# Reading a nanobody interface on oligoribonuclease

A tryptophan offers its broad ring at one side of this site on oligoribonuclease, the enzyme that degrades very short RNAs. The site also holds acidic residues and a stretch mixing basic and nonpolar side chains. Every structure and outcome here is computed, with nothing measured by experiment.

Target sequence: MPAEQNLIWVDLEMTGLVPEEHRVIEIATIVTDSALNELAQGPVLAIHQSDAELSKMDEWNVNTHTGSGLVDRVKSSGLDEGAAVSETLAFLKEWVSAGASPMCGNSICQDRRFMARHMPELEAYFHYRNLDVSTLKILANLWRPDLPRAPKTGTHQALEDIRESIVELRHYREHFIRVN

Starting nanobody: QVQLVESGGGLVQPGGSLRLSCAASGFEEYGLRIESMGWFRQAPGQGLEAVAAISVLLGITYYADSVKGRFTISRDNSKNTLYLQMNSLRAEDTAVYYCAAEAVYRYDDKYDTDYWGQGTLVTVSS

The predicted pose of the binder on its target:
């Protein structure tokens, strides 16, 4: 692949698992080149949601998003979904042409379902394909269960979660995937 | 409450057999999905050693070289229980055996976390 083919990495945080019932509360992006070198860090945006929407979180989401400080950032944020889309698109347009990059991340189809429902203009900016690192995780667990796991920091911070996905894909490139 | 509880440890003579069990509870209620389970052991003065593991999705197993052919890992899907059948036990199998599970919030493996039991002692001695 040409070195100029850039990849958009995404992390969404949500109030739950059901796009029809739950909302996006954070979005972060990173752009890499095709060799997985980080080229640019996008804005990290907490998206305001009402107390009624936040009350729909189950115990796991309440514990996780309160513990990371995200709930407080969401409550105090002045950004709605449309503003978050605009800021994210402004960043992406500087680095990647419309439709050129798949959506990259772990379990990224779930993020994409939420984005398609709540942020359709942003979702449409991606190529229709996904680069889902979790597919390689499944295969590694099936075919190389002896493979050590990629290191994780466990911070639950959006940019670090994205960087962990990139590190995980590099780990599989180095130790699991062979190019002949 | 999420927990793993081991049982089945004890004292056994060389050449004997034991079956360890690990009951997993509270995971689904807390929103967690177990992706894999395994047995680890720690002998006195030694580091933690992976003994055997099983992938929940396809049931693919891993065994440490030191236990291949003697130990069998299995899982009862209906009871969410992991087993380790240990045959032809040797003195060097003496250790505290820990059950472990890798679990994620539903299908979001960005938050995968390891869970551990408290351990069960296996002593192989004449």

Numbering is sequential along each chain, with no antibody scheme applied. The starting nanobody is our first running best, and a substitution carries forward only when its variant takes over that role.

## 1. Tyr62Phe

Is the binder weaker or stronger with Tyr62Phe? Neither, by prediction. The CDR2 tyrosine rests against target Asp146, and phenylalanine keeps that contact while adding target Pro145. The hydroxyl seems dispensable, but removing it brings no clear benefit, so tyrosine stays.

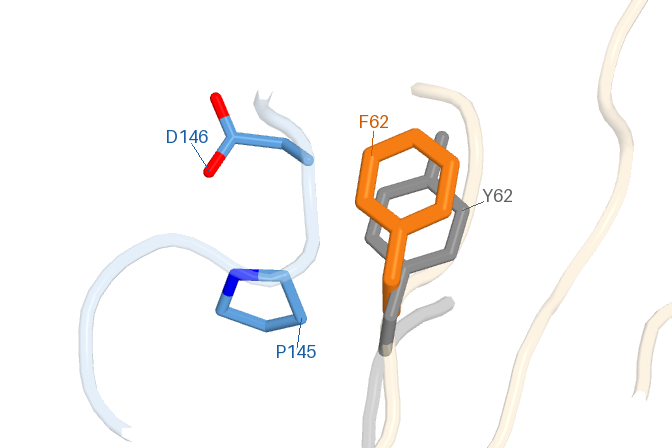
Tyr62Phe beside target Pro145 and Asp146, with the old side chain gray, the new one orange and target residues blue. Here and below, any dashes link polar atoms that lie close in one sampled model; the description keeps to bonds found in a majority of the models.

## 2. Tyr62Met and Lys110Tyr

Is Tyr62Met with Lys110Tyr an upgrade over the running best? No, it is a predicted downgrade. Binder Tyr62 loses the ring that meets target Asp146, while CDR3's Lys110 loses the charge that pairs with target Asp11 and Asp111. The variant cannot be placed reliably, and this pair alone cannot tell us which loss matters.

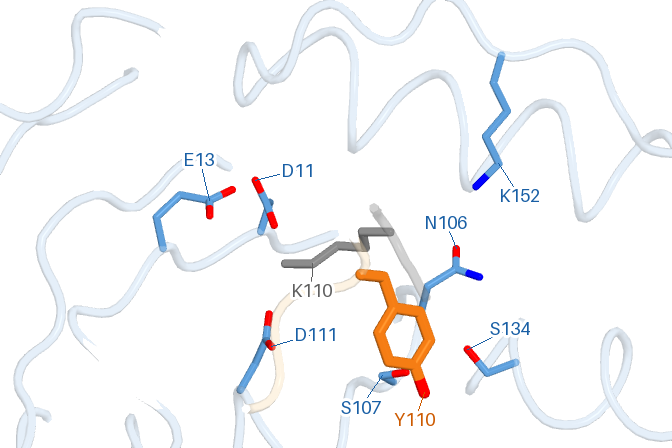
Lys110Tyr, with the variant laid onto the earlier pose, near target Asp11, Glu13 and Asp111.

## 3. Tyr105Lys

What does Tyr105Lys do to predicted affinity? It lowers it. This CDR3 tyrosine lies against target Leu17 and Trp60 and hydrogen-bonds to target Asp58 and Asn61. No dependable pose emerges for the variant, but a flexible, charged chain is plausibly a poor replacement for a ring on that nonpolar surface.

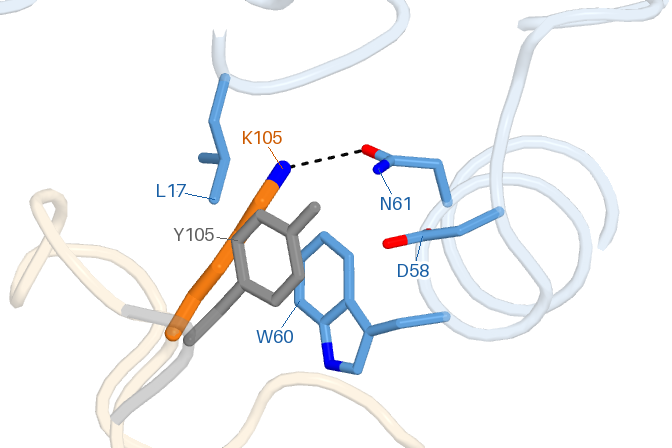
Tyr105Lys with target Leu17, Asp58, Trp60 and Asn61.

## 4. Ser36Thr

Does Ser36Thr make binding weaker or stronger? Neither, as modelled. Threonine adds a methyl group, but in this pose neither side chain at this CDR1 position touches the target consistently. Serine stays.

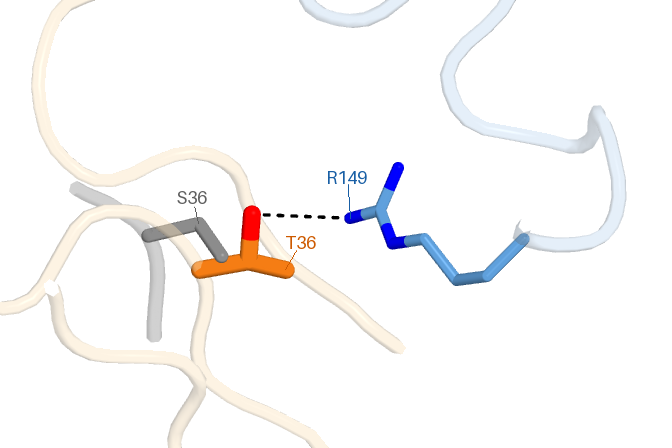
Ser36Thr shown with target Arg149.

## 5. Thr113Tyr

Does Thr113Tyr improve on the running best? No, it is computed to be a sideways move. The CDR3 threonine has no steady partner, whereas tyrosine reaches target Trp60 and His156 and hydrogen-bonds to the histidine. Meanwhile binder Asp109 loses its hydrogen bond to target Asn106, which may offset the gain.

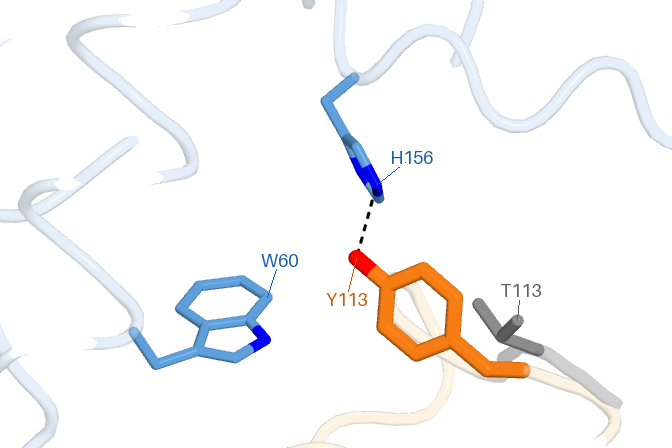
Thr113Tyr with target Trp60 and His156.

## 6. Lys110Tyr

What happens to affinity with Lys110Tyr alone? It is predicted to fall. The binder's lysine forms salt bridges with target Asp11 and Asp111 and hydrogen-bonds to the backbone of target Leu12. Tyrosine yields no trustworthy pose, suggesting that this acidic pocket needs a positive charge. This substitution could account for the setback in variant 2, leaving the effect of Tyr62Met unknown.

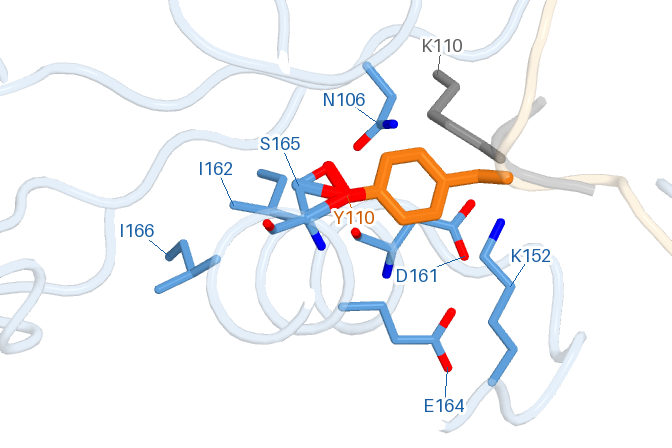
Lys110Tyr with target residues including Asn106, Lys152, Asp161 and Glu164.

## 7. Lys110Tyr and Asp112Glu

Is the binder weaker or stronger when Asp112Glu accompanies Lys110Tyr? Weaker than the running best, the prediction says. CDR3's Asp112 forms salt bridges with target Lys137 and Lys152, and glutamate keeps the charge on a longer arm. The variant's placement is uncertain, and since Lys110Tyr is harmful alone, we cannot judge the glutamate.

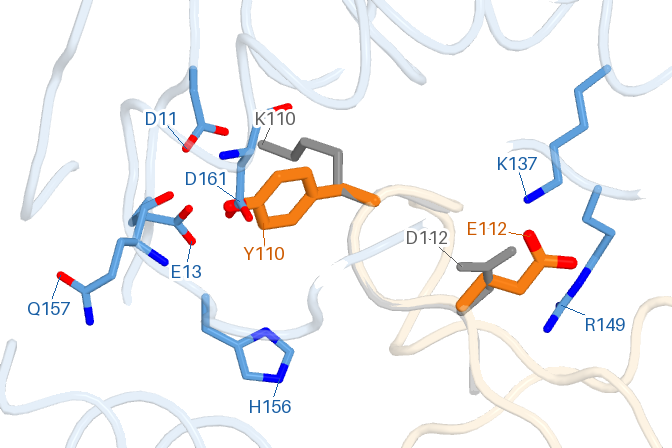
Lys110Tyr and Asp112Glu, laid onto the earlier pose, with target Asp11, Glu13, Lys137 and Arg149.

## 8. Tyr105Val and Tyr111Asn

Is Tyr105Val with Tyr111Asn an upgrade? No, it is a computed downgrade. Both CDR3 tyrosines lean on target Trp60, and binder Tyr111 also meets target His156 and hydrogen-bonds to target Glu13. The smaller replacements probably cannot cover that surface, though there is no reliable pose to inspect and their effects cannot be separated.

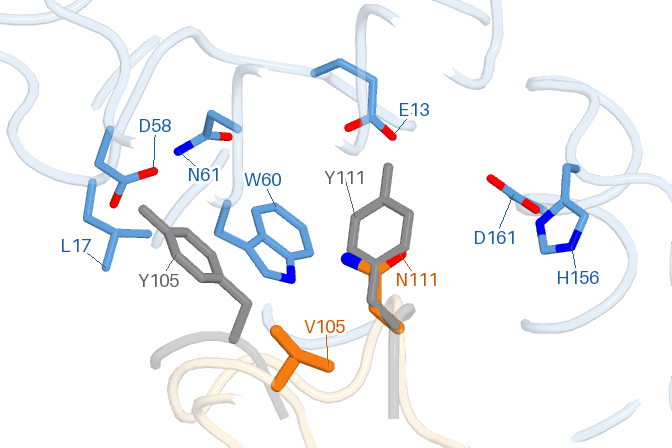
Tyr105Val and Tyr111Asn with target Glu13, Leu17, Trp60 and His156.

## 9. Ser55Leu

What does Ser55Leu do to expected affinity? It leaves it about the same. The CDR2 serine has no lasting contact here, while leucine reaches target Asn141. A nonpolar chain against a polar amide may earn little, and serine is retained.

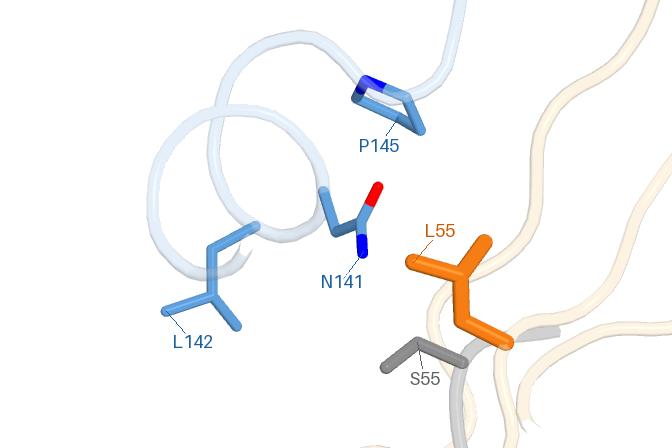
Ser55Leu with target Asn141, Leu142 and Pro145.

## 10. Leu57Ile and Glu102Lys

Is binding weaker or stronger with Leu57Ile and Glu102Lys? Stronger, by prediction, and this variant becomes the running best. In CDR2, Ile57 settles against target Leu142, where leucine had no steady contact. In CDR3, Glu102's salt bridge with target Arg149 gives way to hydrogen bonds from Lys102 to the backbone of target Arg144 and Leu147, whose carbonyls suit a lysine's amino group.

The whole pose shifts too. Binder Tyr30 leaves target Glu59, Trp60 and Asn63, while binder Glu35 engages target Asn141 and binder Ser36 meets target Pro145. Neither substitution can claim the credit alone.

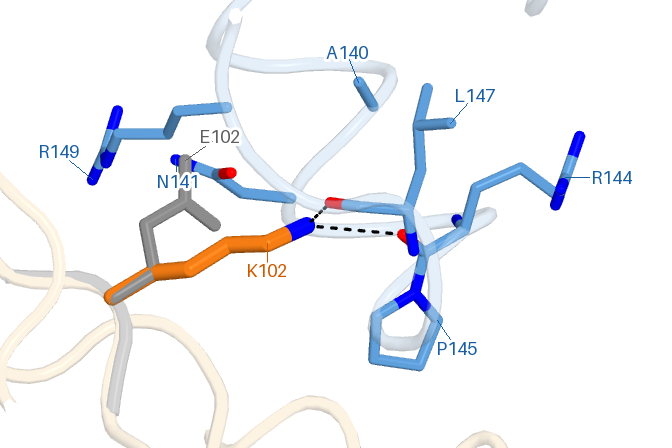
Glu102Lys, with the old binder laid onto the new pose, near target Arg144, Leu147 and Arg149.

## 11. Ser36Thr

Is Ser36Thr an upgrade over this running best? Yes, it is a predicted upgrade, and it carries forward. Serine now touches target Pro145, and threonine extends the contact to target Asn141, although hydrogen bonds from binder Lys102 to target Arg144 and binder Ala103 to target Arg149 disappear. The same substitution was neutral earlier, so the shifted pose has probably given its methyl group a surface to meet.

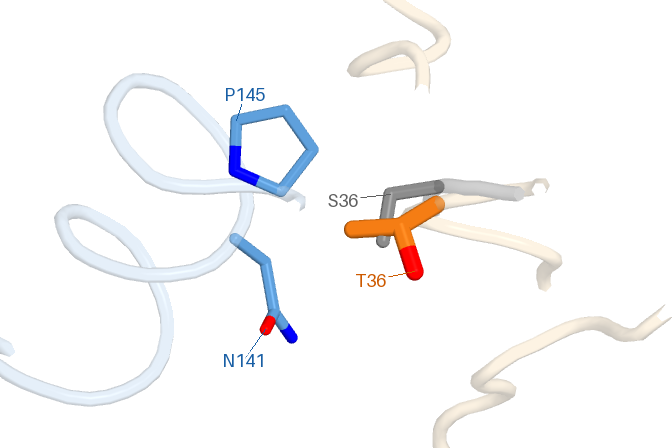
Ser36Thr with target Asn141 and Pro145.

## 12. Ile60Asn

How does Ile60Asn change modelled affinity? It lowers it. This CDR2 isoleucine now sits against target Trp143, and asparagine trades that contact for a hydrogen bond to the backbone of target Leu142. Binder Ser55 loses its own bond to that backbone, and binder Asp112 its salt bridge with target Lys152. The likely lesson is that a new hydrogen bond gains little when it displaces another and costs nonpolar contact.

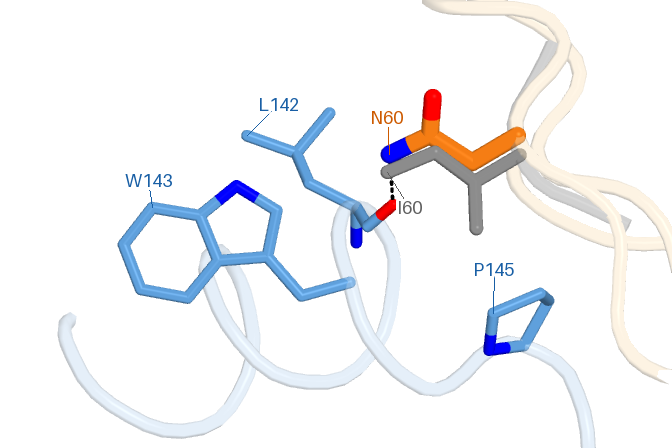
Ile60Asn with target Leu142, Trp143 and Pro145.

## 13. Asp109Ser

Does Asp109Ser leave the binder weaker or stronger? Weaker, as computed. The CDR3 aspartate hydrogen-bonds to target Asn106, Ser107 and Ser134 and forms a salt bridge with target Lys137. Serine holds only target Ser107, presumably lacking the reach and charge for the rest. Binder Tyr107 also lets go of target Asp58 and Trp60.

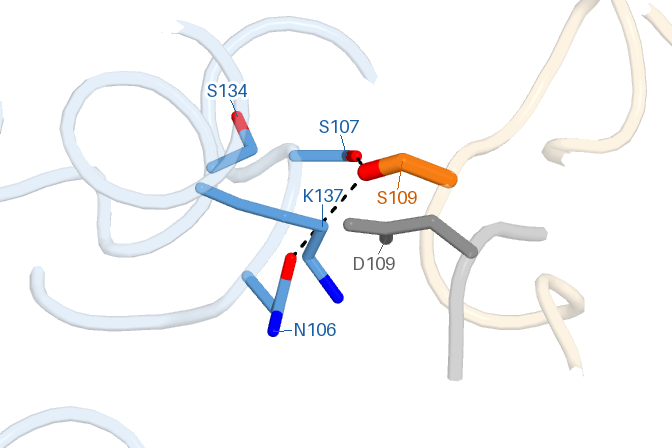
Asp109Ser with target Asn106, Ser107, Ser134 and Lys137.

## 14. Val104Gln and Asp114His

Do Val104Gln and Asp114His together make an upgrade? No, they make a predicted downgrade. At CDR3 position 104, a glancing contact with target Asn141 becomes an equally faint one with target Lys137. Binder Asp114 forms a salt bridge with target Arg149, whereas histidine lies against target Pro148. The lost charge pair is a plausible cause, though this variant does not isolate it.

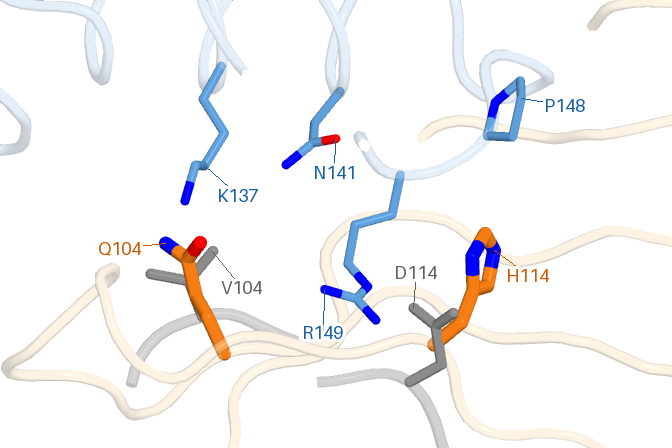
Val104Gln and Asp114His with target Lys137, Asn141, Pro148 and Arg149.

## 15. Asp112Gln

What does Asp112Gln do to predicted affinity? It lowers it sharply. The binder's aspartate pairs with target Lys137 and Lys152. Glutamine hydrogen-bonds to target Lys137 and touches target Arg149, but forms no salt bridge. Binder Tyr107 and Lys110 lose contacts as well. Among so many basic side chains, a neutral amide appears unable to replace a negative charge.

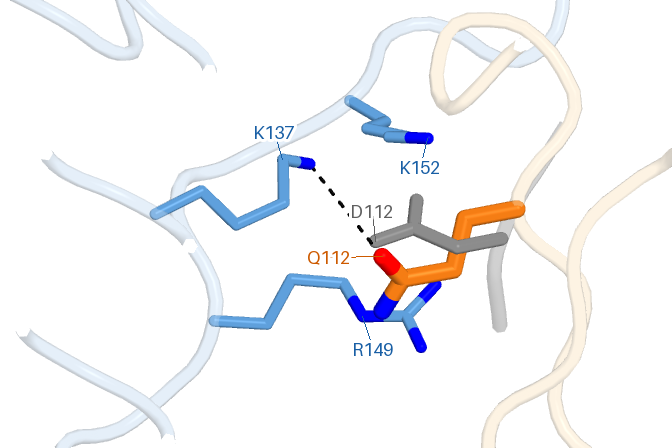
Asp112Gln with target Lys137, Arg149 and Lys152.

## 16. Thr113Tyr

Is the running best weaker or stronger with Thr113Tyr? Stronger, as modelled, so the substitution is kept. Yet tyrosine, like threonine, only grazes target Arg149. Binder Asp109 now presses against target Lys137 but loses their salt bridge, binder Tyr107 leaves target Asp58 and Trp60, and binder Asp112 approaches the like charge of target Glu168. These contacts do not explain why a previously neutral substitution now helps.

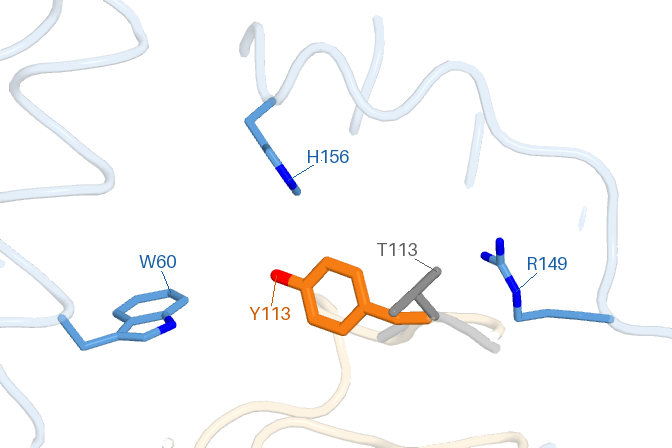
Thr113Tyr with target Trp60, Arg149 and His156.

## 17. Val104Gln

Is Val104Gln alone an upgrade? No, the prediction is a sideways move, and valine stays. Valine brushes target Lys137, and glutamine only skims target Lys137 and Asn141. This tolerance points toward Asp114His as the trouble in variant 14, although the background now includes binder Tyr113.

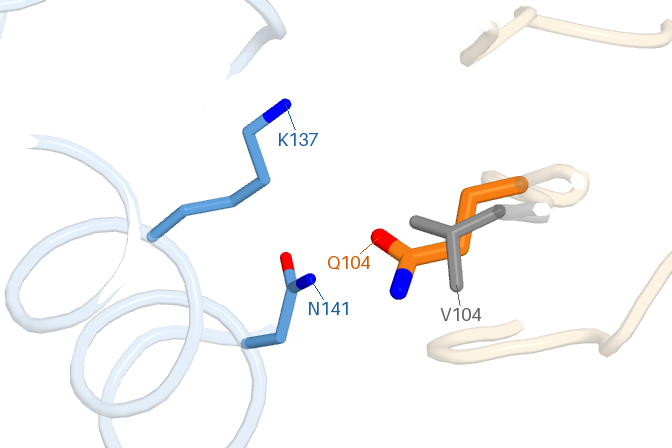
Val104Gln with target Lys137 and Asn141.

## What does this target want?

The overall best is variant 16, carrying Ser36Thr, Leu57Ile, Glu102Lys and Thr113Tyr. It is predicted to bind far better than the starting nanobody, with moderate confidence in the modelled interface.

Final sequence: QVQLVESGGGLVQPGGSLRLSCAASGFEEYGLRIETMGWFRQAPGQGLEAVAAISVILGITYYADSVKGRFTISRDNSKNTLYLQMNSLRAEDTAVYYCAAKAVYRYDDKYDYDYWGQGTLVTVSS

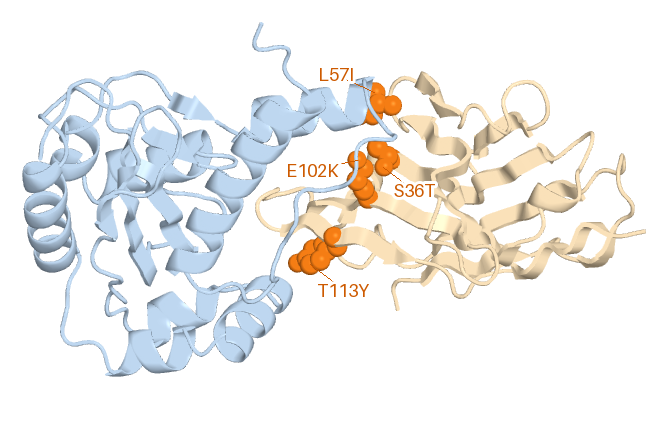
The final complex, with the target pale blue, the binder pale orange and the side chains that differ from the start as orange spheres.

The predictions favor a CDR3 that matches the target's charges. Binder Lys110 faces target Asp11, binder Asp109 sits by target Ser107, Ser134 and Lys137, and binder Asp114 pairs with target Arg149. The case for an acid is strongest at binder position 112, amid target Lys137, Arg149 and Lys152. Aromatic rings at binder positions 105 and 111 appear to suit target Trp60.

Along the target's stretch from Asn141 to Leu147, the predictions favor a nonpolar side chain at binder position 60, Ile57 together with Lys102, and threonine at 36 once the pose brings it into contact. Binder Tyr113 helps in that setting for reasons that remain unclear, while positions 55, 62 and 104 tolerate the single substitutions tried.

They argue against removing the charges at binder positions 109, 110, 112 and probably 114, giving up the rings that meet target Trp60, or making binder position 60 polar.